User: The target is the BRCT domain of DNA ligase from Nitrosomonas europaea.

Target sequence: RTNLAVPGKTFVLTGTLPTMTRDQAKNRIEQQGGKVTGSVSSATSYVVAGSDPGSKYARAIELGIPVLDEDQLLSLLRDTSSSE

Starting nanobody: EVQLVESGGGVVQPGGSLRLSCAASGFTSSWSTMYWYRQAAGIERELIASILGNGNTYYVDSVKGRFTISRDNSENTMYLQMNSLRAEDTGLYYCAKQDIILDGYYHTYTMSAYWGQGTLVTVSS

The predicted pose of the binder on its target:
């Protein structure tokens, strides 16, 4: 019944998100079963990049890790608590 | 189908400028992150600049202050303005695009990466 949106998915946050802090994004991700780590690896599921992203962004590109903006992150974190 | 077409490469003297263009066509998805890479002889292809779907930009240190990436969303065209060119900037410049599509069934993003053919920039004295 209750579905986690991102069970077992690993995220790295970089840069400044337009509507939330990194801590808020981390909490949202964890509420949906994800994990936020400090470094990008081949095991990383997604990198979420805001403005002025740093070297973690470049690392994600080198490793072929999908890079999401905030709107894409929020679309991914939408749970099934309401029918749509 | 999906195409990325670079143009604007050429031969310039040190200190000169070039403006590269990357026209994107055939994409069905909206905005996405686009990149400029370069490959010099004997060196692996390296990311030099990108412009994110939201318009934010990233540059590697070696080009900061000299190169400017921009995008015209109405034309689906990305640009790289290269100023103060140096001999070490010589190389084949590629544009690339990352499409990310949310799979509604598995509730996960999938990624497709697309590359242009490259445009040659030669900086020689």
């Amino acid at each position: 019944r209750t579905n986690l949106a991102v069970p077992g998915k690993t995220f790295v946050l970089t840069g400044t998100l337009p509507t939330m802090t990194r801590d808020q994004a981390k909490n949202r991700i964890e509420q949906q079963g994800g994990k936020v780590t400090g470094s990008v690896s081949s095991a990383t599921s997604y990198v979420v990049a805001g403005s002025d992203p740093g070297s973690k962004y470049a690392r994600a590109i080198e490793l072929g890790i999908p890079v999401l903006d905030e709107d894409q992150l929020l679309s991914l974190l939408r749970d099934t608590s309401s029918s749509e | 189908e999906v195409q990325l077409v670079e143009s604007g490469g050429g031969v310039v003297q040190p200190g000169g400028s070039l403006r590269l263009s990357c026209a994107a066509s055939g994409f069905t998805s909206s905005w996405s992150t686009m990149y400029w890479y370069r490959q010099a002889a004997g060196i692996e292809r390296e990311l030099i600049a990108s412009i994110l779907g939201n318009g934010n930009t990233y540059y590697v240190d070696s080009v900061k202050g000299r190169f400017t990436i921009s995008r015209d969303n109405s034309e689906n065209t990305m640009y790289l303005q290269m100023n103060s060119l140096r001999a070490e900037d010589t190389g084949l410049y590629y544009c690339a695009k990352q499409d990310i599509i949310l799979d509604g069934y598995y509730h996960t993003y999938t990624m497709s990466a697309y590359w242009g053919q490259g445009t040659l920039v030669t900086v020689s004295s």

Advisor: All structures and mutation effects here are inferred from computational predictions, not measured.

User: Numbering each chain sequentially, what does Gln98Tyr in the nanobody's CDR3 do?

Advisor: The modelled interaction gets weaker. Gln98 only grazes the target's Ile61, Pro66 and Val67, and with tyrosine the complex cannot be placed reliably. The ring may be too bulky here, and the starting design stays.

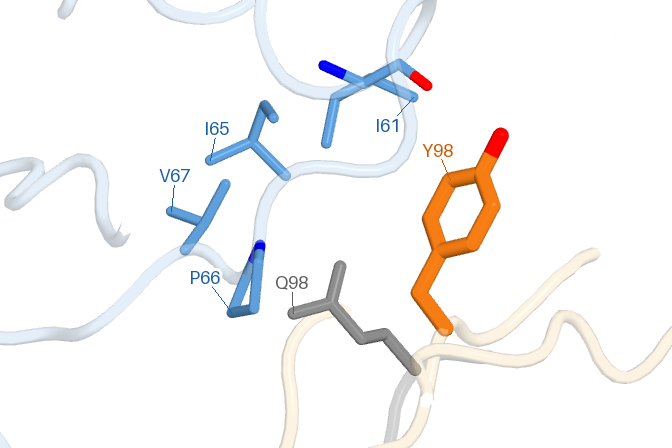
Gln98Tyr laid onto the earlier pose, with the old side chain gray, the new one orange and target residues Ile61, Pro66 and Val67 blue. Here and below, any dashes link polar atoms that lie close in one sampled model; only those that persist from model to model count as bonds in the text.

User: What about His107Gln, also in CDR3?

Advisor: Predicted binding is about the same, so it is not kept. Both side chains contact the target's Leu76 and hydrogen-bond to its backbone. Glutamine trades target Ala5 for Arg78 and a bond to the Ser75 backbone, apparently an even exchange.

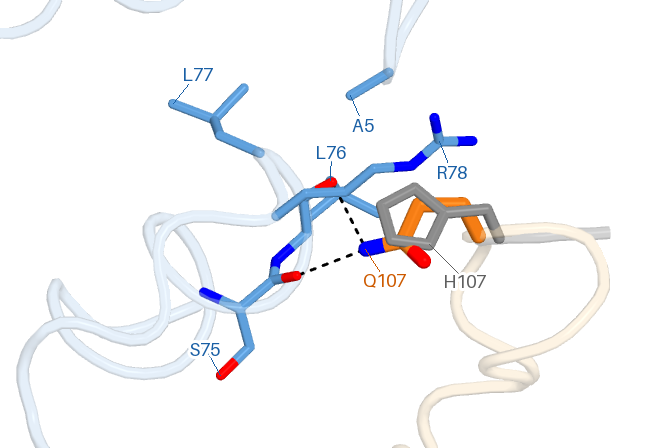
His107Gln beside target Ala5, Ser75, Leu76 and Arg78.

User: And Asn56Ser in CDR2?

Advisor: The modelled interface holds steady. Either small polar side chain rests against the target's Ser51, and Asn56 stays.

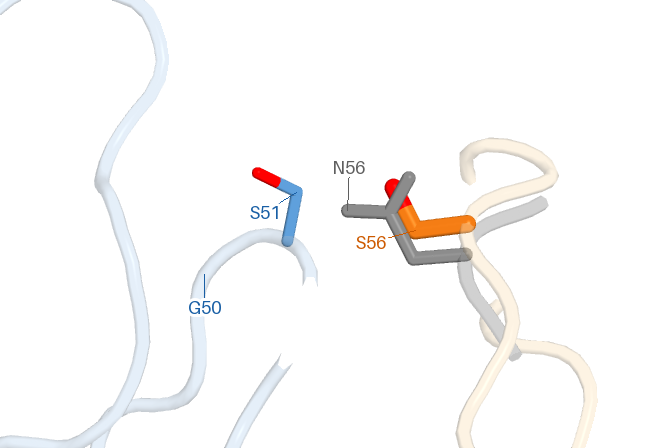
Asn56Ser beside target Gly50 and Ser51.

User: How does Ile100Val+Tyr109Leu fare in CDR3?

Advisor: The pair underperforms in silico and is dropped. Ile100 lies against the target's Pro66, Val67 and Leu68. Tyr109 contacts target Tyr46, Leu68, Gln72 and Leu76, and hydrogen-bonds to the Gln72 backbone. The variant has no dependable pose. Smaller side chains may cover this largely hydrophobic patch poorly, but neither mutation is isolated.

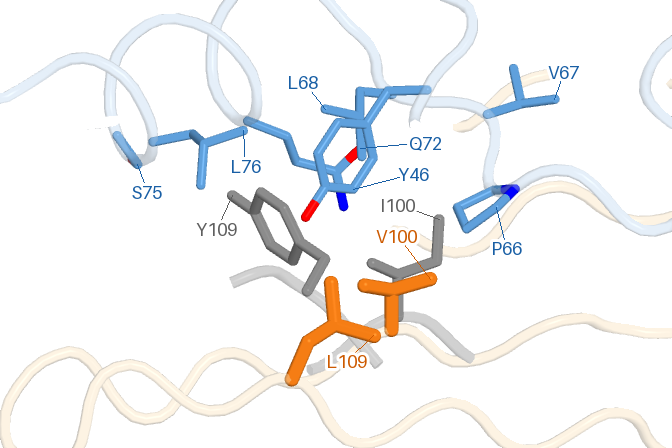
Ile100Val+Tyr109Leu laid onto the earlier pose, with target Tyr46, Pro66, Leu68, Gln72 and Leu76.

User: What happens with Leu102Ile in the same loop?

Advisor: It is predicted to bind more tightly and becomes the best design so far. Leucine only brushes the target's helical Ser75 and Leu76, whereas isoleucine settles against both, plus Leu68 and Gln72. Branching closer to the backbone seems to fit this surface better. The binder's Ile100 backbone also gains a hydrogen bond to Gln72. Its Tyr109 gains target Pro66 but loses Leu68 and a bond to Tyr46, while its His107 loses packing against Leu76.

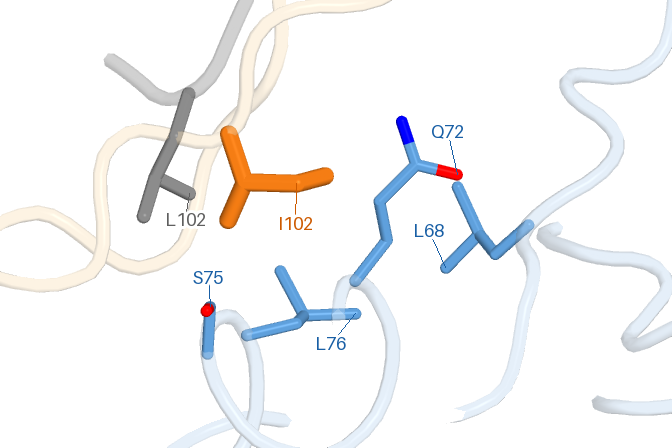
Leu102Ile beside target Leu68, Gln72, Ser75 and Leu76.

User: On that design, what does Leu52Met in CDR2 do?

Advisor: The modelled interface improves, and the mutation is carried forward. Leucine contacts the target's Tyr57, while methionine reaches Pro53 as well. Its longer, flexible chain probably lets it lie against both rings.

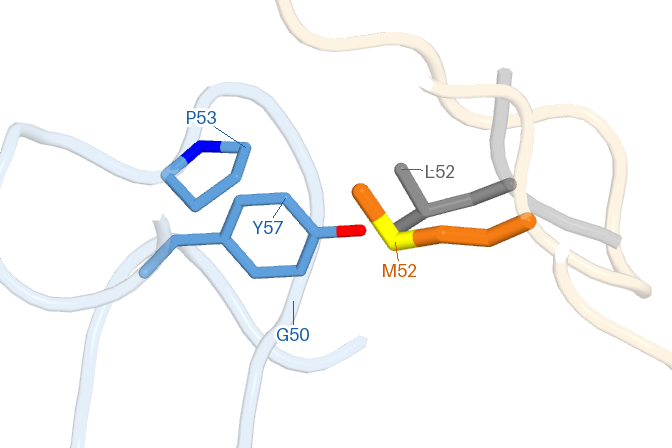
Leu52Met beside target Gly50, Pro53 and Tyr57.

User: How about Gly104Thr in CDR3?

Advisor: Expected affinity is essentially unchanged, so glycine stays. It skims the target's Ser75, Arg78 and Thr80. Threonine makes firmer contact with Ser75, to no evident benefit.

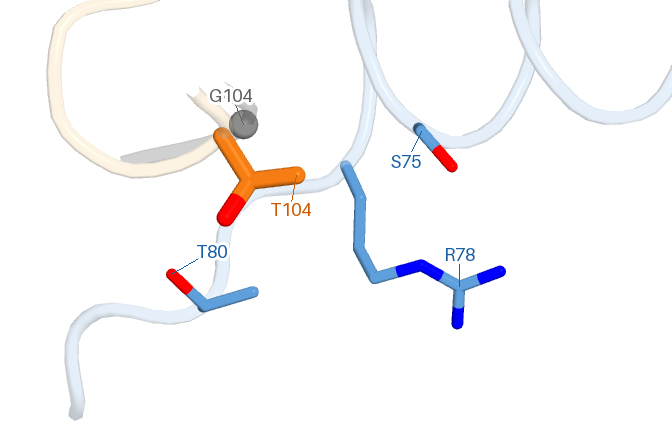
Gly104Thr beside target Ser75, Arg78 and Thr80.

User: What comes of Trp31Lys+Tyr35Leu in CDR1?

Advisor: The modelled interaction gets stronger, making this the best design so far. At this stage neither tryptophan nor lysine at position 31 touches the target consistently, and both tyrosine and leucine at 35 meet the target's Ile61. Leucine is a reasonable partner for that aliphatic side chain, but the contacts do not explain the gain or show which mutation supplies it.

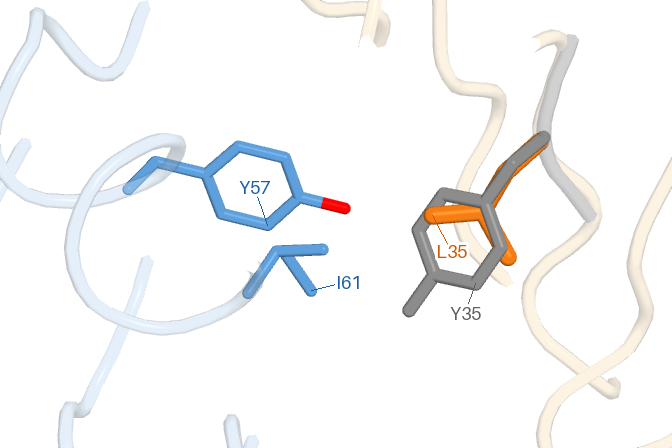
Tyr35Leu beside target Tyr57 and Ile61.

User: And Tyr58Val+Ile100Val, spanning CDR2 and CDR3?

Advisor: This variant is predicted to bind far more weakly and is discarded. At position 58, valine keeps the target's Tyr57 but exchanges Ala58 for Pro53. At 100, it keeps target Pro66 and the bond to Gln72 but loses Val67. Shrinking both side chains probably thins the packing on two patches, though their shares are unknown.

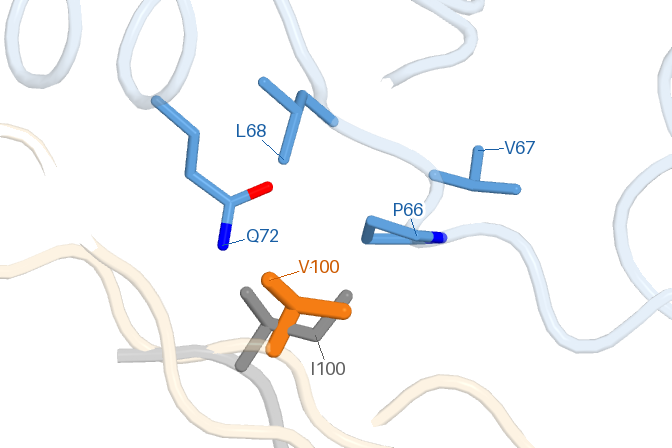
Ile100Val beside target Pro66, Val67, Leu68 and Gln72.

User: What does Thr108Ile do in CDR3?

Advisor: It is expected to reduce affinity, so threonine stays. Both residues hardly reach the target's Leu76, but the binder's Ile100 loses its backbone hydrogen bond to target Gln72. That suggests an indirect effect on the loop's shape.

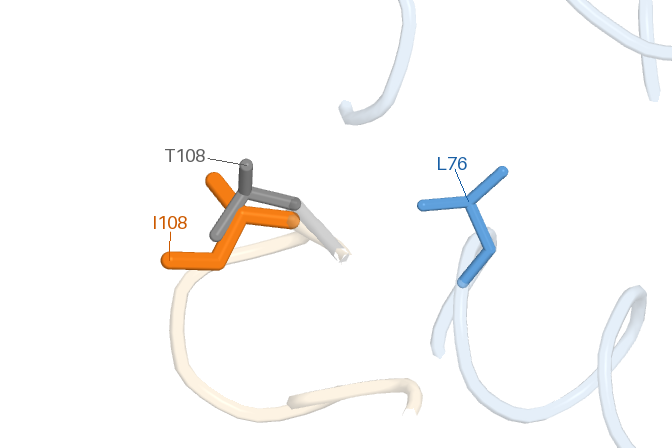
Thr108Ile beside target Leu76.

User: And Thr108Phe?

Advisor: It also underperforms the best design so far in silico and is dropped. The ring only grazes target Tyr46 and Leu76, and the same Ile100 bond disappears. Both larger hydrophobic replacements seem to disturb the loop without adding useful packing.

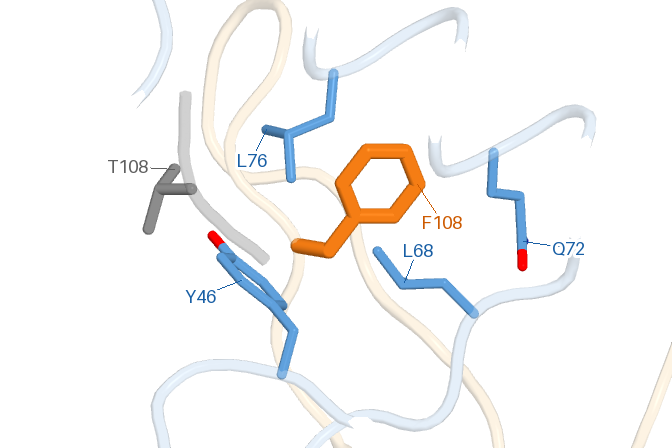
Thr108Phe with the old binder laid onto the new pose, beside target Tyr46, Leu68, Gln72 and Leu76.

User: The next round is Ser50Thr+Asn54Tyr in CDR2. What happens?

Advisor: The modelled interface deteriorates, and neither is kept. Threonine preserves serine's packing and hydrogen bond with the target's Tyr57. Asn54 scarcely meets target Asp69, while tyrosine lies against it and Pro18. These contacts leave the decline unexplained.

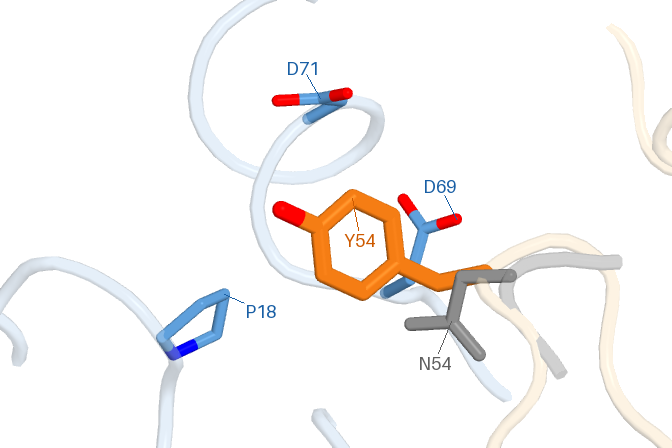
Asn54Tyr beside target Pro18, Asp69 and Asp71.

User: How does Met111Thr in CDR3 fare?

Advisor: Weaker binding is predicted, so methionine stays. Threonine retains contact with the target's Pro66 and adds a hydrogen bond to the Gly64 backbone, and the binder's Tyr58 and Tyr109 gain some packing. However, its Ile100 loses Pro66 and the bond to Gln72, and its Ile102 loses Gln72 too. Those losses along the loop plausibly outweigh the gains.

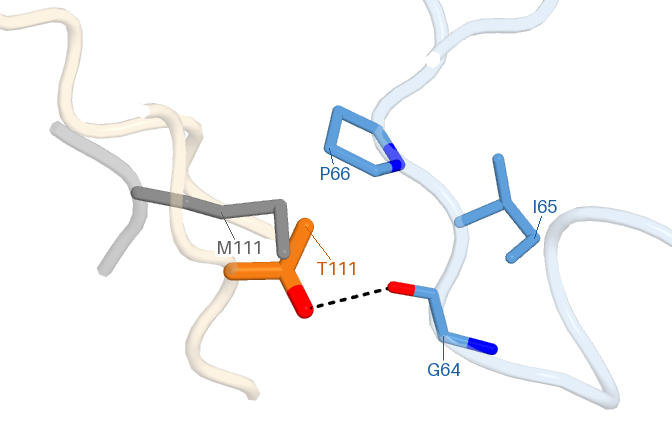
Met111Thr beside target Gly64, Ile65 and Pro66.

User: What about Met52Val+Gly104His?

Advisor: The modelled interaction gets much weaker, and the pair is rejected. Valine loses methionine's contact with target Pro53 and hardly reaches Tyr57. Histidine finds no consistent partner where glycine skimmed the surface. The binder's Ile100 and Ile102 lose their links to target Gln72, although its Lys31 gains a salt bridge to Asp69. Shorter reach at position 52 is a plausible cause, but histidine may contribute.

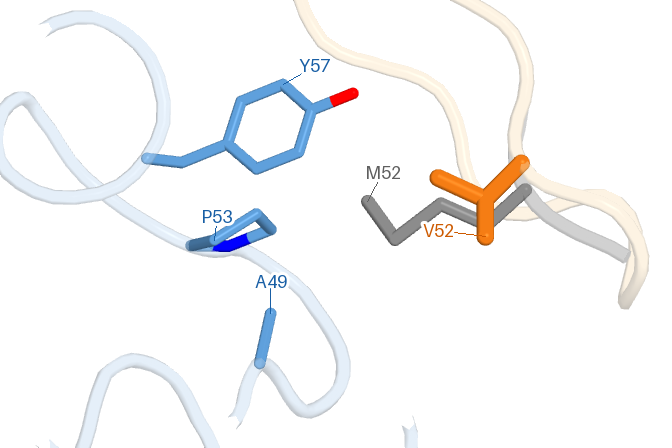
Met52Val beside target Ala49, Pro53 and Tyr57.

User: What does Asn56Gln do?

Advisor: It performs about equally in silico and is not adopted. Asparagine here contacts the target's Ser51 and hydrogen-bonds to the Gly50 backbone. The longer glutamine adds packing against Gly50 and a bond to the Ala49 backbone. Meanwhile the binder's Met52 leaves Pro53 and Tyr57 for Asp69, perhaps cancelling the benefit.

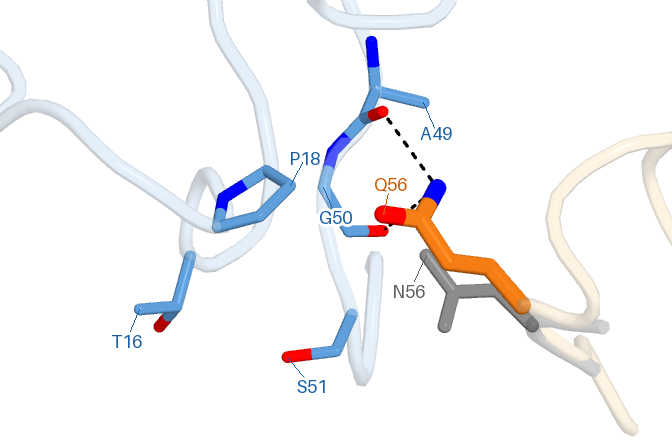
Asn56Gln beside target Ala49, Gly50 and Ser51.

User: And Ser50Leu+Ile102Gly?

Advisor: The pair is expected to reduce affinity sharply and is dropped. No reliable pose emerges, so the reasons are inferred from chemistry. Leucine cannot make serine's hydrogen bond to target Tyr57, and glycine has no side chain to cover target Leu68, Gln72, Ser75 and Leu76. Either loss could matter.

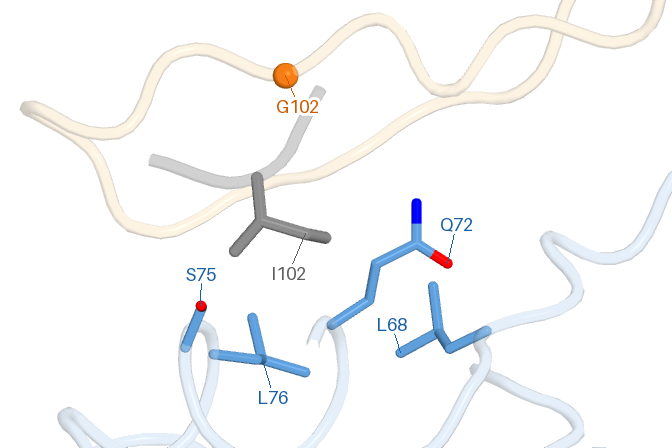
Ile102Gly laid onto the earlier pose, with target Leu68, Gln72, Ser75 and Leu76.

User: How about Gln98Leu?

Advisor: Predicted affinity stays level, and glutamine remains. Both residues only brush the target's Ile61. Together with the tyrosine round, this suggests that the position tolerates a medium-sized side chain better than a large ring.

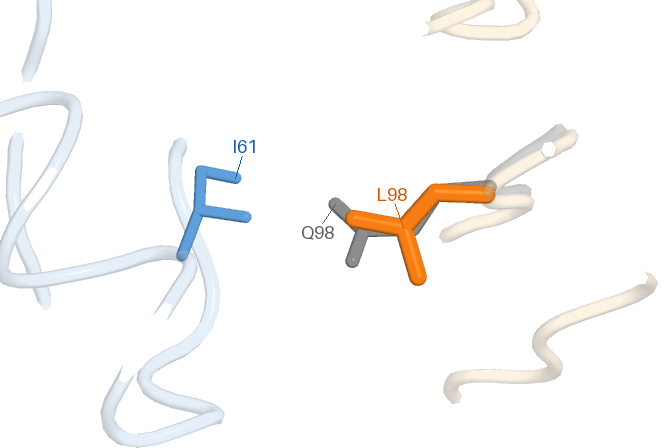
Gln98Leu beside target Ile61.

User: What happens with Ser50Ala+Tyr58Thr?

Advisor: The modelled interface deteriorates greatly, so both are discarded. Each new residue still touches the target's Tyr57, but alanine lacks the hydroxyl that bonded to it, and threonine no longer reaches Ala58. The binder's Met52 also loses target Pro53. CDR2 probably loosens its hold on this helix, though the blame cannot be divided.

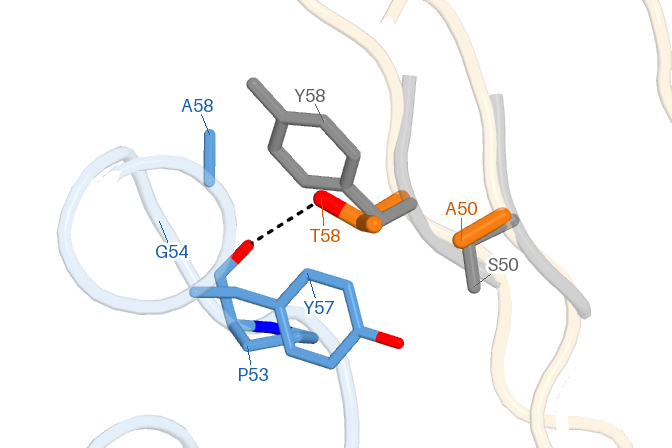
Ser50Ala+Tyr58Thr beside target Pro53, Gly54, Tyr57 and Ala58.

User: And His107Asn?

Advisor: It is predicted to bind more weakly, so histidine stays. Histidine contacts the target's Ala5 and Arg78 and hydrogen-bonds to the Leu76 backbone. Asparagine instead touches target Lys9 and bonds to Tyr46. The binder's Ile100 also loses its bond to Gln72, and its Ile102 loses Ser75. Since glutamine kept the Leu76 bond and was tolerated earlier, asparagine may simply be too short.

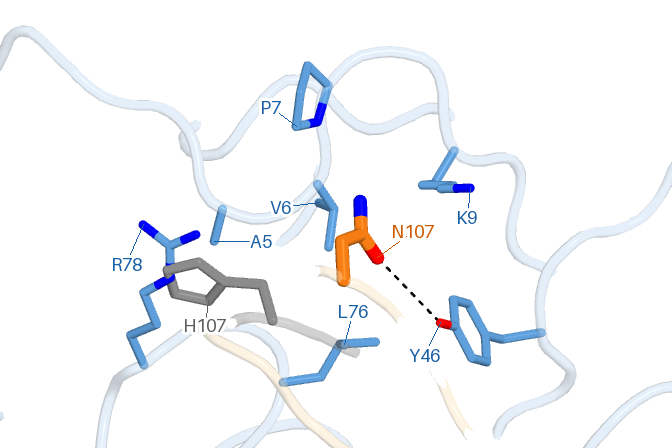
His107Asn beside target Ala5, Lys9, Tyr46, Leu76 and Arg78.

User: Which design is best overall?

Advisor: The one carrying Trp31Lys+Tyr35Leu+Leu52Met+Leu102Ile. It is predicted to bind far more tightly than the start, with a confidently modelled interface.

Its sequence: EVQLVESGGGVVQPGGSLRLSCAASGFTSSKSTMLWYRQAAGIERELIASIMGNGNTYYVDSVKGRFTISRDNSENTMYLQMNSLRAEDTGLYYCAKQDIIIDGYYHTYTMSAYWGQGTLVTVSS

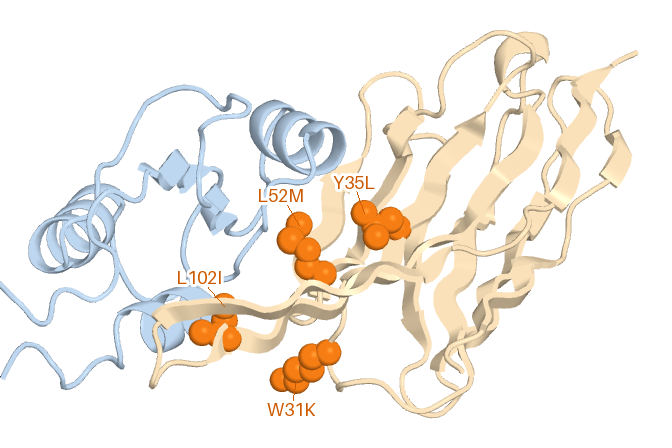
The whole final complex, with the target pale blue, the binder pale orange and the side chains that differ from the start as orange spheres.

User: What does this target want from a binder?

Advisor: The predictions favor close packing on two patches. Around the target's Pro53, Tyr57, Ala58 and Ile61, they favor a long, flexible methionine at binder position 52. The best design also has a small hydroxyl at 50, an aromatic ring at 58 and leucines at 35 and 47. That evidence is less direct, since 35, 50 and 58 change only in paired mutations and framework position 47 never changes.

Across the target's Pro66 to Leu68 and the helix bearing Gln72 and Leu76, they favor hydrophobic CDR3 side chains: isoleucine over leucine at 102 and methionine over threonine at 111, alongside Ile100 and Tyr109. Position 107 appears to need a polar side chain long enough to reach the target's Leu76 backbone. Binder positions 56 and 104 tolerate the single substitutions tried.

The predictions argue against tyrosine at 98, larger hydrophobic residues at 108 and shrinking several packing residues together. They also disfavor new contacts that come at the expense of CDR3's hold on the target's Gln72.